The binder, an antibody Fv, covers a surface of the putative N-acetyltransferase YjaB from Pseudomonadota where a helical stretch meets several strands and their loops. Acidic side chains lie among aromatic and aliphatic ones there.

Target sequence: MIREYKTEDTDALIAIWDNAEPLAHPFLSDDVRNQVRRDTANIYLPNAETWVLENEGAPVGFIAMIGTEIGGLFLAPSEQGKGMGRKMVDHIVAIKGPLTVEVFKDNKIGLPFYERYGFVIIGEGVFDASGDETFKMAMPAS

Starting heavy and light chains: VH: EVQLQQSGPELEKPGASVKISCMASGYNFTNYAMNWVKQSNGKSLEWIGNIGAGNGDARYNQKFKDKATLTVDKSSSTAYMQLKSLTSEDSAVYYCARKVGPIIGGRPFKYWGQGTSVTVSS VL: DIVMTQSPATLSVTPGDRVSLSCRASQSLYGEPHWYQQKSHESPRLLIKYKDEDDIPSRFSGSGSGSDFTLSINSVEPEDVGVYYCQNTDVYPLTFGSGTKLEIK

The two are predicted to dock like this:
Amino acid sequence: MIREYKTEDTDALIAIWDNAEPLAHPFLSDDVRNQVRRDTANIYLPNAETWVLENEGAPVGFIAMIGTEIGGLFLAPSEQGKGMGRKMVDHIVAIKGPLTVEVFKDNKIGLPFYERYGFVIIGEGVFDASGDETFKMAMPAS
Amino acid sequence: EVQLQQSGPELEKPGASVKISCMASGYNFTNYAMNWVKQSNGKSLEWIGNIGAGNGDARYNQKFKDKATLTVDKSSSTAYMQLKSLTSEDSAVYYCARKVGPIIGGRPFKYWGQGTSVTVSS
Amino acid sequence: DIVMTQSPATLSVTPGDRVSLSCRASQSLYGEPHWYQQKSHESPRLLIKYKDEDDIPSRFSGSGSGSDFTLSINSVEPEDVGVYYCQNTDVYPLTFGSGTKLEIK
């Protein structure tokens, strides 16, 4: 079940983030990762439109939107590979239409996911805090 | 609470150099880039460049790469911009600015210093 | 470089007016519009993004996609006097529009 974020979910979503983020971004330093963690809790989640994936009444994933840009998509590792990421993106597309995302070039989990979903690379960027390179991706216009 | 405190006004002669400081507080300085912006009287804002406070890597707008040098001092949580070979065209207000968070993507500048006026006399 | 073209350059209004400030990018962007307000002798202030935490008045709203963006003020108040800038943050170098000055007649 996919539902809107509530402030009471913050600790559960940070726990999901803690388990998933290092797998996707092993190239980030612990210091940068810890700051992203604090900002996710204190800045990102309060300002994003966030949807929560529940399994058996417990949060197991979330997708955080800034407008039509995916700001973050995280699943508990136990729920990966089961089509749940696609279900979350499908849910947002039904509400907002075509989406964009910026993903680290070295993200061996996220980049293949977005490519298989149908996002195409439209440009490149840099994560200013670390200097790591990114791809800017978009869903094709239909 | 995030605060960016800039050094005071500068009055300089043509050909001189000036170094502007931006002291950060209320956050972990090394986890963010510091951006610098020029505002000329009656003109739009211009992005000069940024510098990663953790790694010291600077990126410059090509227009300013021969004018400005960006540095940081981690121990004092202070970013610096040096302007060399000053001319009257360098007379402006200069801001330091930080993005909303260390997040990838096109993010706006939420935190701004108070500005430093530089006046180059002829 | 992406050029951000703002119009009008100056907008003279009466308190209570509904106004729209235009910003056009020289190429289509997938990023979000970014708007700043600058009052006399102050630093720029971020308007639209993250407004709920910054106590930005609800009368301000942004819209648009691709290359055409609008900042709307549905009932101008005297404290809204200032210059409004739009910003590209999608592509380096980052660029700002030339600004729209809002003033009260």

Numbering runs sequentially along each chain, not by an antibody scheme. All structures and outcomes here are computed predictions, and real binding may differ. Each round makes swaps in the parent sequence, the best design so far.

## Round 1: Heavy-chain 59 and 101

Heavy-chain Arg59 lies against the target's Val126 and forms a salt bridge with Asp128, while heavy-chain Gly101 grazes Asp39. If the budget covers only improvements, does Arg59Tyr/Gly101Asn qualify?

It doesn't; predicted binding falls sharply, and no reliable pose emerges. Losing the charge pair or crowding the CDR-H3 loop could be responsible.

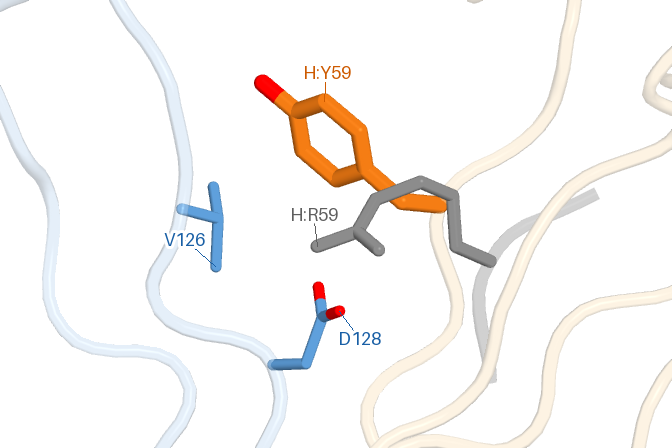
Heavy-chain Arg59Tyr near Val126 and Asp128, with the old side chain gray, the new one orange and target residues blue. Only one of the repeated predictions is pictured each time, with dashes for its possible hydrogen bonds; the text goes by what most predictions agree on, which may be fewer bonds.

## Round 2: Heavy-chain 31 and 102

Heavy-chain Asn31 rests on the target's Val32 and Gln35, and heavy-chain Pro102 on Gln35, Asp39 and Phe127. Does Asn31Lys/Pro102Thr damage the interface?

Yes, predicted binding suffers badly. The binder's placement becomes uncertain, perhaps because a long charged side chain and a small polar one suit these partly nonpolar sites poorly.

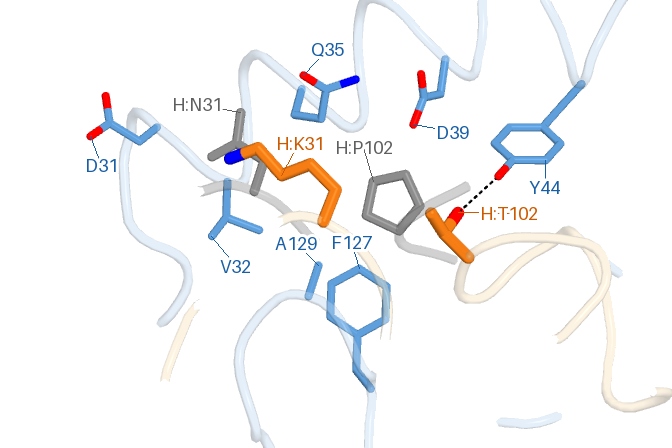
Heavy-chain Asn31Lys/Pro102Thr with target Val32, Gln35, Asp39 and Phe127.

## Round 3: Heavy-chain 105 and 107

The backbone of heavy-chain Gly105 hydrogen-bonds to the target's Glu102, and heavy-chain Arg107 pairs with Glu69. Is Gly105Gln/Arg107Met worse than the parent sequence?

Yes, it is predicted to be far worse, with no dependable pose. Methionine cannot form a salt bridge, and glutamine may not fit a turn shaped by glycine.

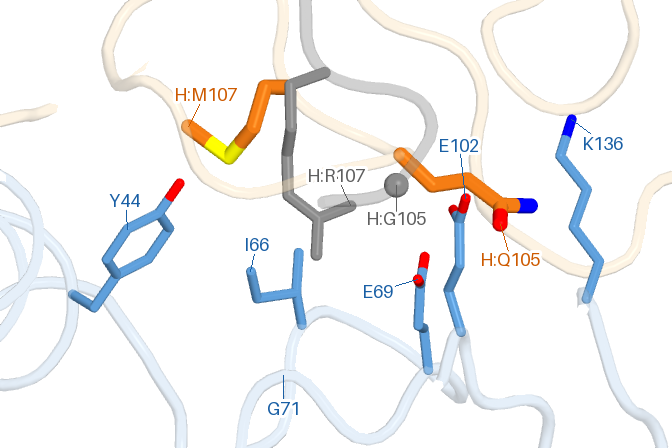
Heavy-chain Gly105Gln/Arg107Met near target Glu69 and Glu102.

## Round 4: Heavy-chain 32 and 105

Heavy-chain Tyr32 hydrogen-bonds to the target's Gln35 and Asp39, and heavy-chain Gly105 still meets Glu102. Does Tyr32Phe/Gly105Ala earn a place in the budget?

It doesn't; predicted binding goes down, and the pose is unresolved. Phenylalanine lacks the hydrogen-bonding hydroxyl, while even alanine restricts a backbone more than glycine does. Either could matter.

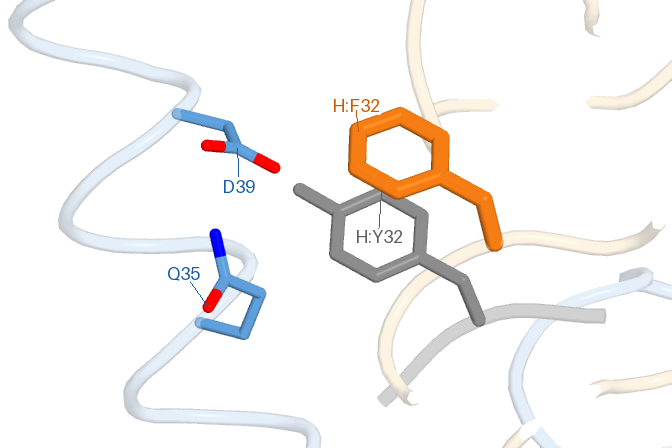
Heavy-chain Tyr32Phe beside target Gln35 and Asp39.

## Round 5: Heavy-chain 99 and light-chain 53

Heavy-chain Lys99 forms a salt bridge with the target's Asp128; light-chain Glu53 has no stable partner on the target. Does heavy-chain Lys99Asp/light-chain Glu53Leu harm the interface?

Yes, predicted binding drops steeply, leaving no trustworthy pose. The charge reversal is the likelier cause, since it would set one aspartate against another.

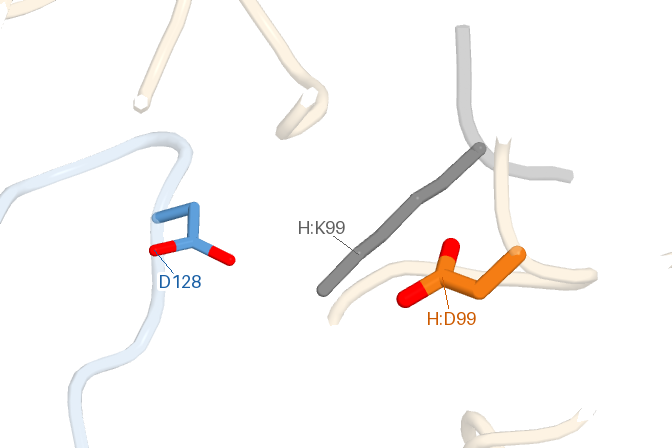
Heavy-chain Lys99Asp beside target Asp128.

## Round 6: Heavy-chain 103 and light-chain 53

Heavy-chain Ile103 leans on the target's Tyr44, while light-chain Glu53 makes no lasting contact. Does heavy-chain Ile103Arg/light-chain Glu53Ser bind worse than the parent sequence?

Yes, far worse in the prediction, and the binder finds no settled position. Burying arginine in a hydrophobic pocket is probably costly, although a role for light-chain Glu53 cannot be excluded.

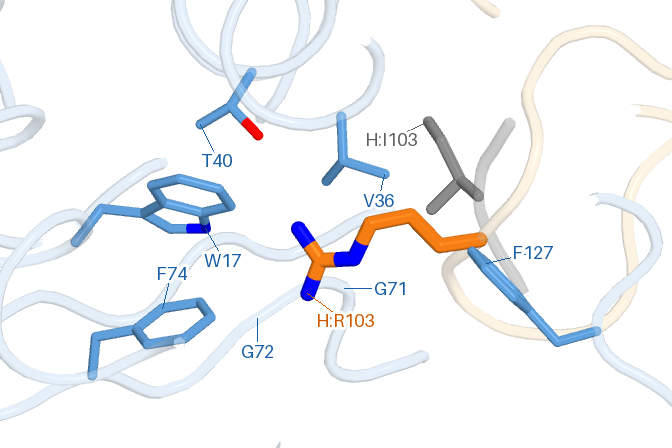
Heavy-chain Ile103Arg among target Trp17, Val36, Thr40, Phe74 and Phe127.

## Round 7: Heavy-chain 52 and 104

Heavy-chain Gly52 hardly reaches the target's Asp128, and heavy-chain Ile104 sits against Glu102, Phe104, Phe127 and Thr134. Is Gly52Leu/Ile104Met worth funding as an improvement?

It is; predicted binding goes up, and both swaps enter the parent sequence. Heavy-chain Leu52 now presses on Asp128, and heavy-chain Met104 keeps the old contacts except Thr134. Leucine may fill a gap while flexible methionine adapts to the aromatic rings. The gain comes even though heavy-chain Asn50 and light-chain Tyr92 lose their hydrogen bonds to Asp128.

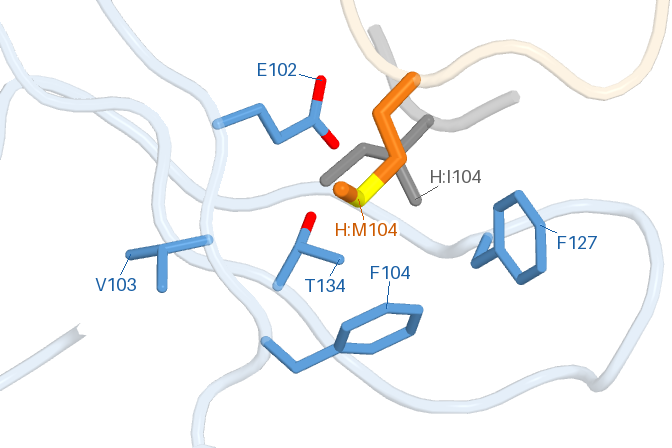
Heavy-chain Ile104Met with target Glu102, Phe104, Phe127 and Thr134.

## Round 8: Heavy-chain 30 and 104

Heavy-chain Thr30 brushes the target's Ala129, and heavy-chain Met104 nestles against Glu102, Phe104 and Phe127. Does Thr30Ile/Met104Arg damage the interface?

Yes, predicted binding suffers. Heavy-chain Ile30 remains marginal, while heavy-chain Arg104 leaves the aromatic site and only skims Tyr44. Despite the nearby glutamate, this site seems to prefer a nonpolar side chain.

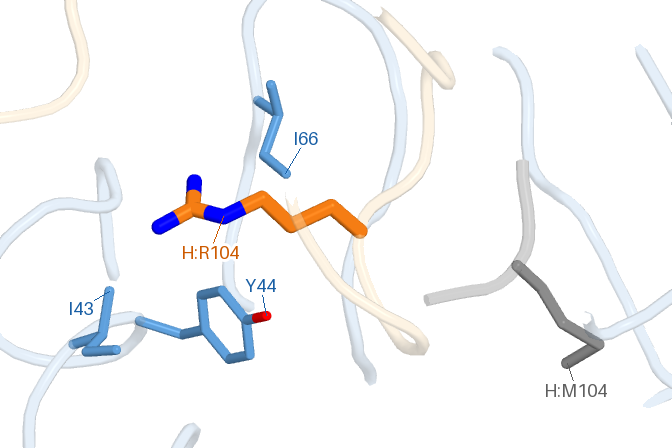
Heavy-chain Met104Arg near target Ile43, Tyr44 and Ile66, with the old binder laid onto the new pose.

## Round 9: Heavy-chain 102 and light-chain 30

Heavy-chain Pro102 now only grazes the target's Gln35, Asp39, Phe127 and Ala129. Light-chain Tyr30 covers Thr100, Ile122 and Ala138. Is heavy-chain Pro102Leu/light-chain Tyr30Val worse than the parent sequence?

No, it is predicted to be better, and both swaps are kept. Heavy-chain Leu102 fits against Gln35, Val36, Phe127 and Ala129, and its backbone hydrogen-bonds to Asp39, plausibly through the amide hydrogen that proline lacks. Light-chain Val30 contacts Thr100, Ile122 and Lys136, with a backbone hydrogen bond to Thr100.

Salt bridges also form from heavy-chain Arg107 to the target's Glu102 and from light-chain Asp90 to Lys136, while heavy-chain Gly105 loses its hydrogen bond. Neither swap can take sole credit.

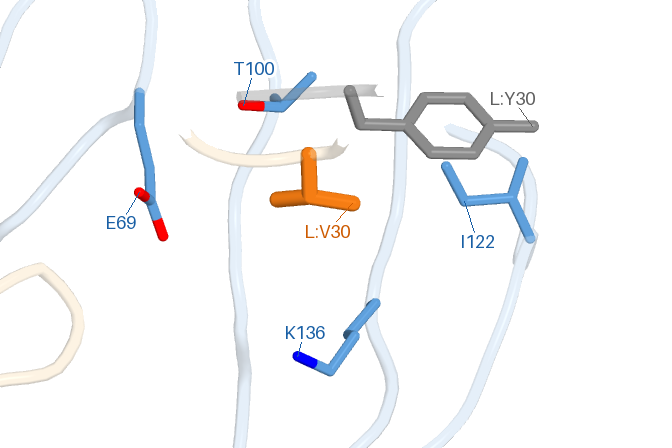
Light-chain Tyr30Val near target Thr100, Ile122 and Lys136, with the old binder laid onto the new pose.

## Round 10: Heavy-chain 101 and light-chain 90

Heavy-chain Gly101 lightly touches the target's Asp39 and Ile43. Light-chain Asp90 holds Lys136 through a salt bridge and a backbone hydrogen bond. Does heavy-chain Gly101Gln/light-chain Asp90Tyr qualify for the budget?

It doesn't; predicted binding plunges. Light-chain Tyr90 retains only the backbone bond, and heavy-chain Gln101 scarcely meets Asp39. Heavy-chain Val100 and light-chain Tyr50 come away from Ile43, suggesting that the added bulk disturbs the fit.

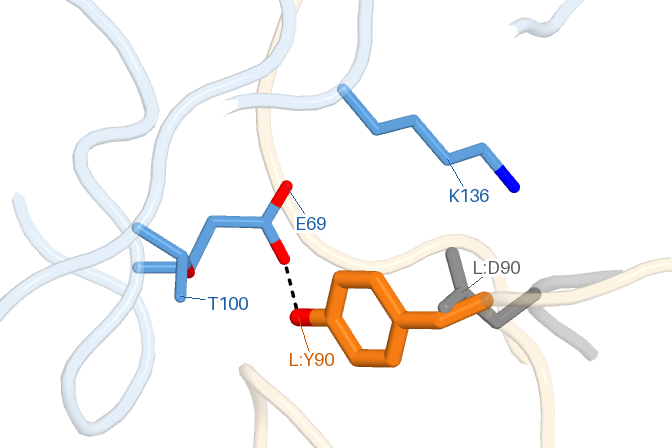
Light-chain Asp90Tyr with target Glu69, Thr100 and Lys136.

## Round 11: Heavy-chain 59 and light-chain 90

Heavy-chain Arg59 now just brushes the target's Val126, and light-chain Asp90 still pairs with Lys136. Does heavy-chain Arg59Ser/light-chain Asp90Asn hurt the interface?

Yes, predicted binding weakens. Heavy-chain Ser59 makes no consistent contact, and light-chain Asn90 trades the salt bridge for a neutral hydrogen bond. Light-chain Val30 also loses its bond to Thr100. Removing either charge may contribute.

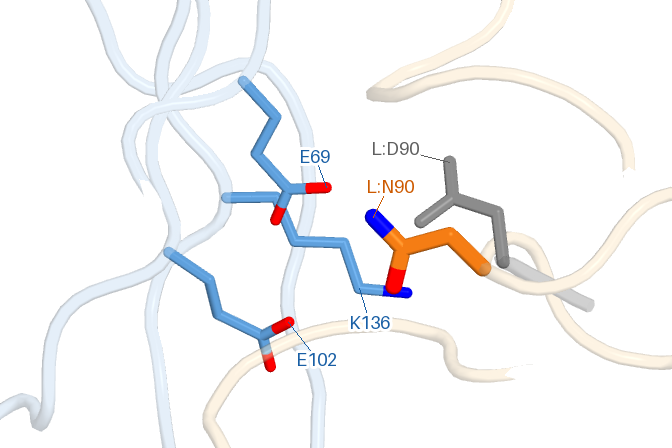
Light-chain Asp90Asn with target Glu69, Glu102 and Lys136.

## Round 12: Heavy-chain 101 and 106

Heavy-chain Gly101 skims the target's Asp39 and Ile43, and heavy-chain Gly106 has no regular contact. Is Gly101Ser/Gly106Phe a worse binder than the parent sequence?

No, it is predicted to be better, and it becomes the parent sequence. Heavy-chain Ser101 settles against Asp39 and Ile43, while heavy-chain Phe106 covers Ile43, Tyr44, Asn47 and Ile66. The ring probably buries an underused hydrophobic patch, and serine may fit where longer side chains could not.

Heavy-chain Asn28 and Asn31 also gain hydrogen bonds to the target's Asp31. Light-chain Asp90 loses its salt bridge, so that pairing appears dispensable here.

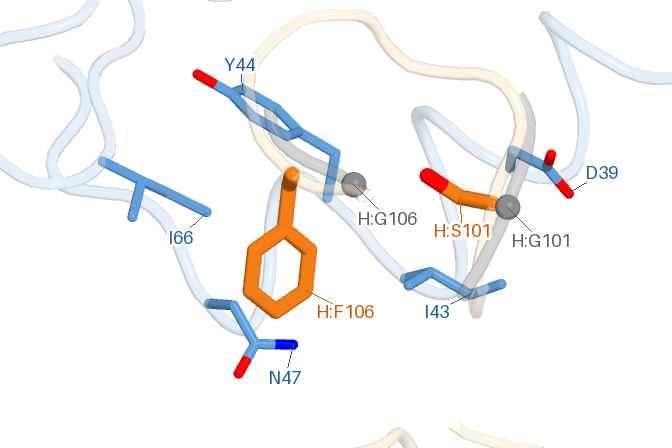
Heavy-chain Gly101Ser/Gly106Phe with target Asp39, Ile43, Tyr44, Asn47 and Ile66.

## Round 13: Heavy-chain 31 and light-chain 91

Heavy-chain Asn31 hydrogen-bonds to the target's Asp31 and, backbone to backbone, to Ala129. Light-chain Val91 makes no stable contact. Does heavy-chain Asn31Phe/light-chain Val91Ser merit the budget?

It doesn't; predicted binding is about flat, so the parent sequence stays. Heavy-chain Phe31 lies on Asp31, Val32 and Gln35, while light-chain Ser91 remains disengaged. The new packing may simply offset lost hydrogen bonds, including those from heavy-chain Asn28 to Asp31 and heavy-chain Tyr32 to Gln35.

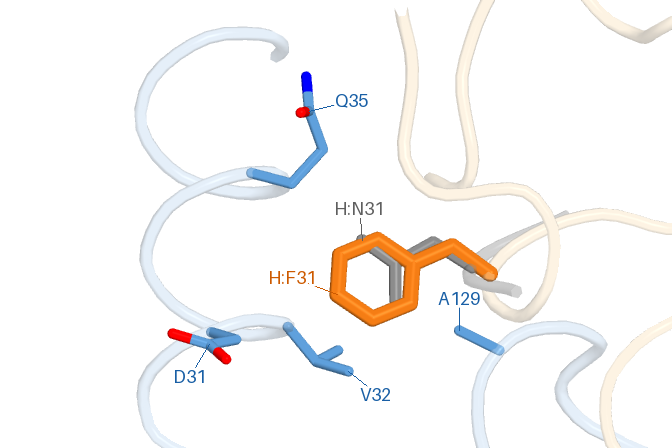
Heavy-chain Asn31Phe with target Asp31, Val32, Gln35 and Ala129.

## Round 14: Heavy-chain 32 and 52

Heavy-chain Tyr32 hydrogen-bonds to the target's Gln35 and Asp39, and heavy-chain Leu52 rests on Asp128. Does Tyr32Thr/Leu52Ala damage the interface?

Yes, predicted binding suffers severely. Heavy-chain Thr32 loses contact and heavy-chain Ala52 only grazes Asp128 and Ala129, so both are probably too short. The hydrogen bonds to the target's Asp31 vanish too, and the return of those to Asp128 does not compensate.

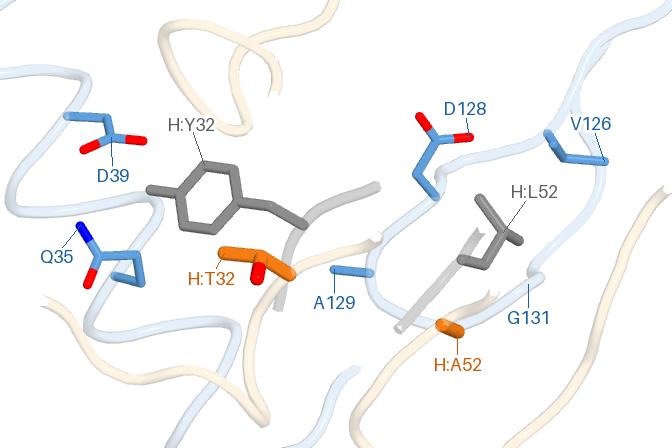
Heavy-chain Tyr32Thr/Leu52Ala with target Gln35, Asp39, Asp128 and Ala129.

## Round 15: Heavy-chain 102 and light-chain 30

Heavy-chain Leu102 contacts the target's Gln35, Val36, Asp39, Phe127 and Ala129. Light-chain Val30 touches Thr100, and its backbone now hydrogen-bonds to Thr68. Is heavy-chain Leu102Ile/light-chain Val30Gln worse than the parent sequence?

No, it is predicted to be roughly equivalent, and the parent sequence is retained. Heavy-chain Ile102 preserves everything except the Phe127 contact, and light-chain Gln30 matches valine's contacts. The tolerance probably reflects similar aliphatic bulk at the first site and reliance on the backbone at the second.

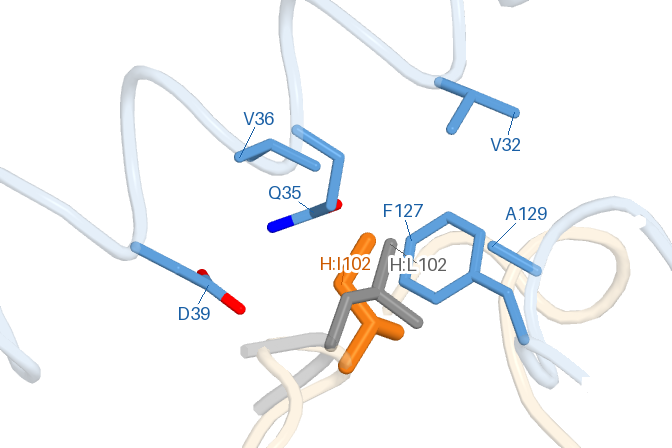
Heavy-chain Leu102Ile with target Gln35, Val36, Asp39, Phe127 and Ala129.

## Round 16: Heavy-chain 31 and 52

Heavy-chain Asn31 bonds to the target's Asp31 and Ala129, and heavy-chain Leu52 leans on Asp128. Does Asn31Phe/Leu52Phe qualify as an improvement?

It doesn't; predicted binding falls sharply. Heavy-chain Phe31 meets Asp31 and Gln35, heavy-chain Phe52 meets Asp128 and Ala129, and heavy-chain Tyr32 lets go of Gln35. Since Asn31Phe was tolerated in round 13, suspicion falls on Leu52Phe, whose ring may be too bulky, though the contacts alone do not explain so large a drop.

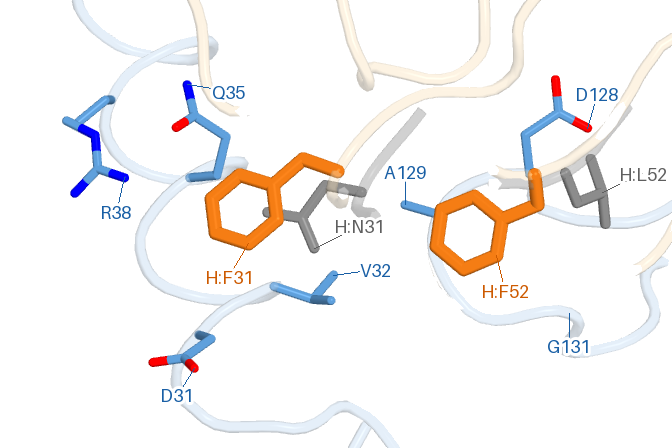
Heavy-chain Asn31Phe/Leu52Phe with target Asp31, Gln35, Asp128 and Ala129.

## What this surface favors

The best design comes from round 12 and is predicted to bind far better than the start, with a confidently modelled interface. It carries heavy-chain Gly52Leu/Gly101Ser/Pro102Leu/Ile104Met/Gly106Phe and light-chain Tyr30Val.

Final sequences: VH: EVQLQQSGPELEKPGASVKISCMASGYNFTNYAMNWVKQSNGKSLEWIGNILAGNGDARYNQKFKDKATLTVDKSSSTAYMQLKSLTSEDSAVYYCARKVSLIMGFRPFKYWGQGTSVTVSS VL: DIVMTQSPATLSVTPGDRVSLSCRASQSLVGEPHWYQQKSHESPRLLIKYKDEDDIPSRFSGSGSGSDFTLSINSVEPEDVGVYYCQNTDVYPLTFGSGTKLEIK

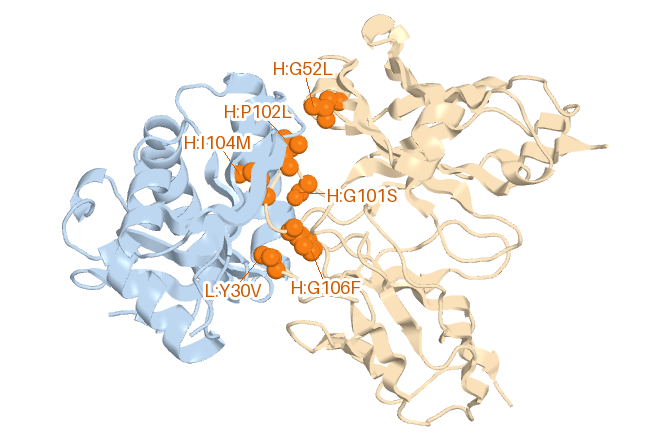
The whole final complex, with the target pale blue, the binder pale orange and side chains that differ from the start as orange spheres.

The predictions favor a largely hydrophobic CDR-H3. Heavy-chain 102 takes leucine or isoleucine against the target's Val36, with a backbone bond to Asp39. Heavy-chain Ile103 meets Tyr44, Met104 meets the target's Phe104 and Phe127, and Phe106 covers the patch around Ile43 and Ile66. Small residues seem best at heavy-chain 101 and 105.

Around that core, the models favor heavy-chain Lys99 and Arg107 opposite the target's Asp128 and Glu102, heavy-chain Tyr32 bonding to Gln35 and Asp39, and a mid-sized leucine at heavy-chain 52. Aspartate fares best at light-chain 90, while light-chain 30 accepts valine or glutamine.

Because the swaps came in pairs, individual effects remain inferences. The predictions argue against arginine at heavy-chain 103 or 104, an acid facing the target's Asp128, removing the hydroxyl of heavy-chain Tyr32, and either shrinking heavy-chain Leu52 or enlarging it to a ring.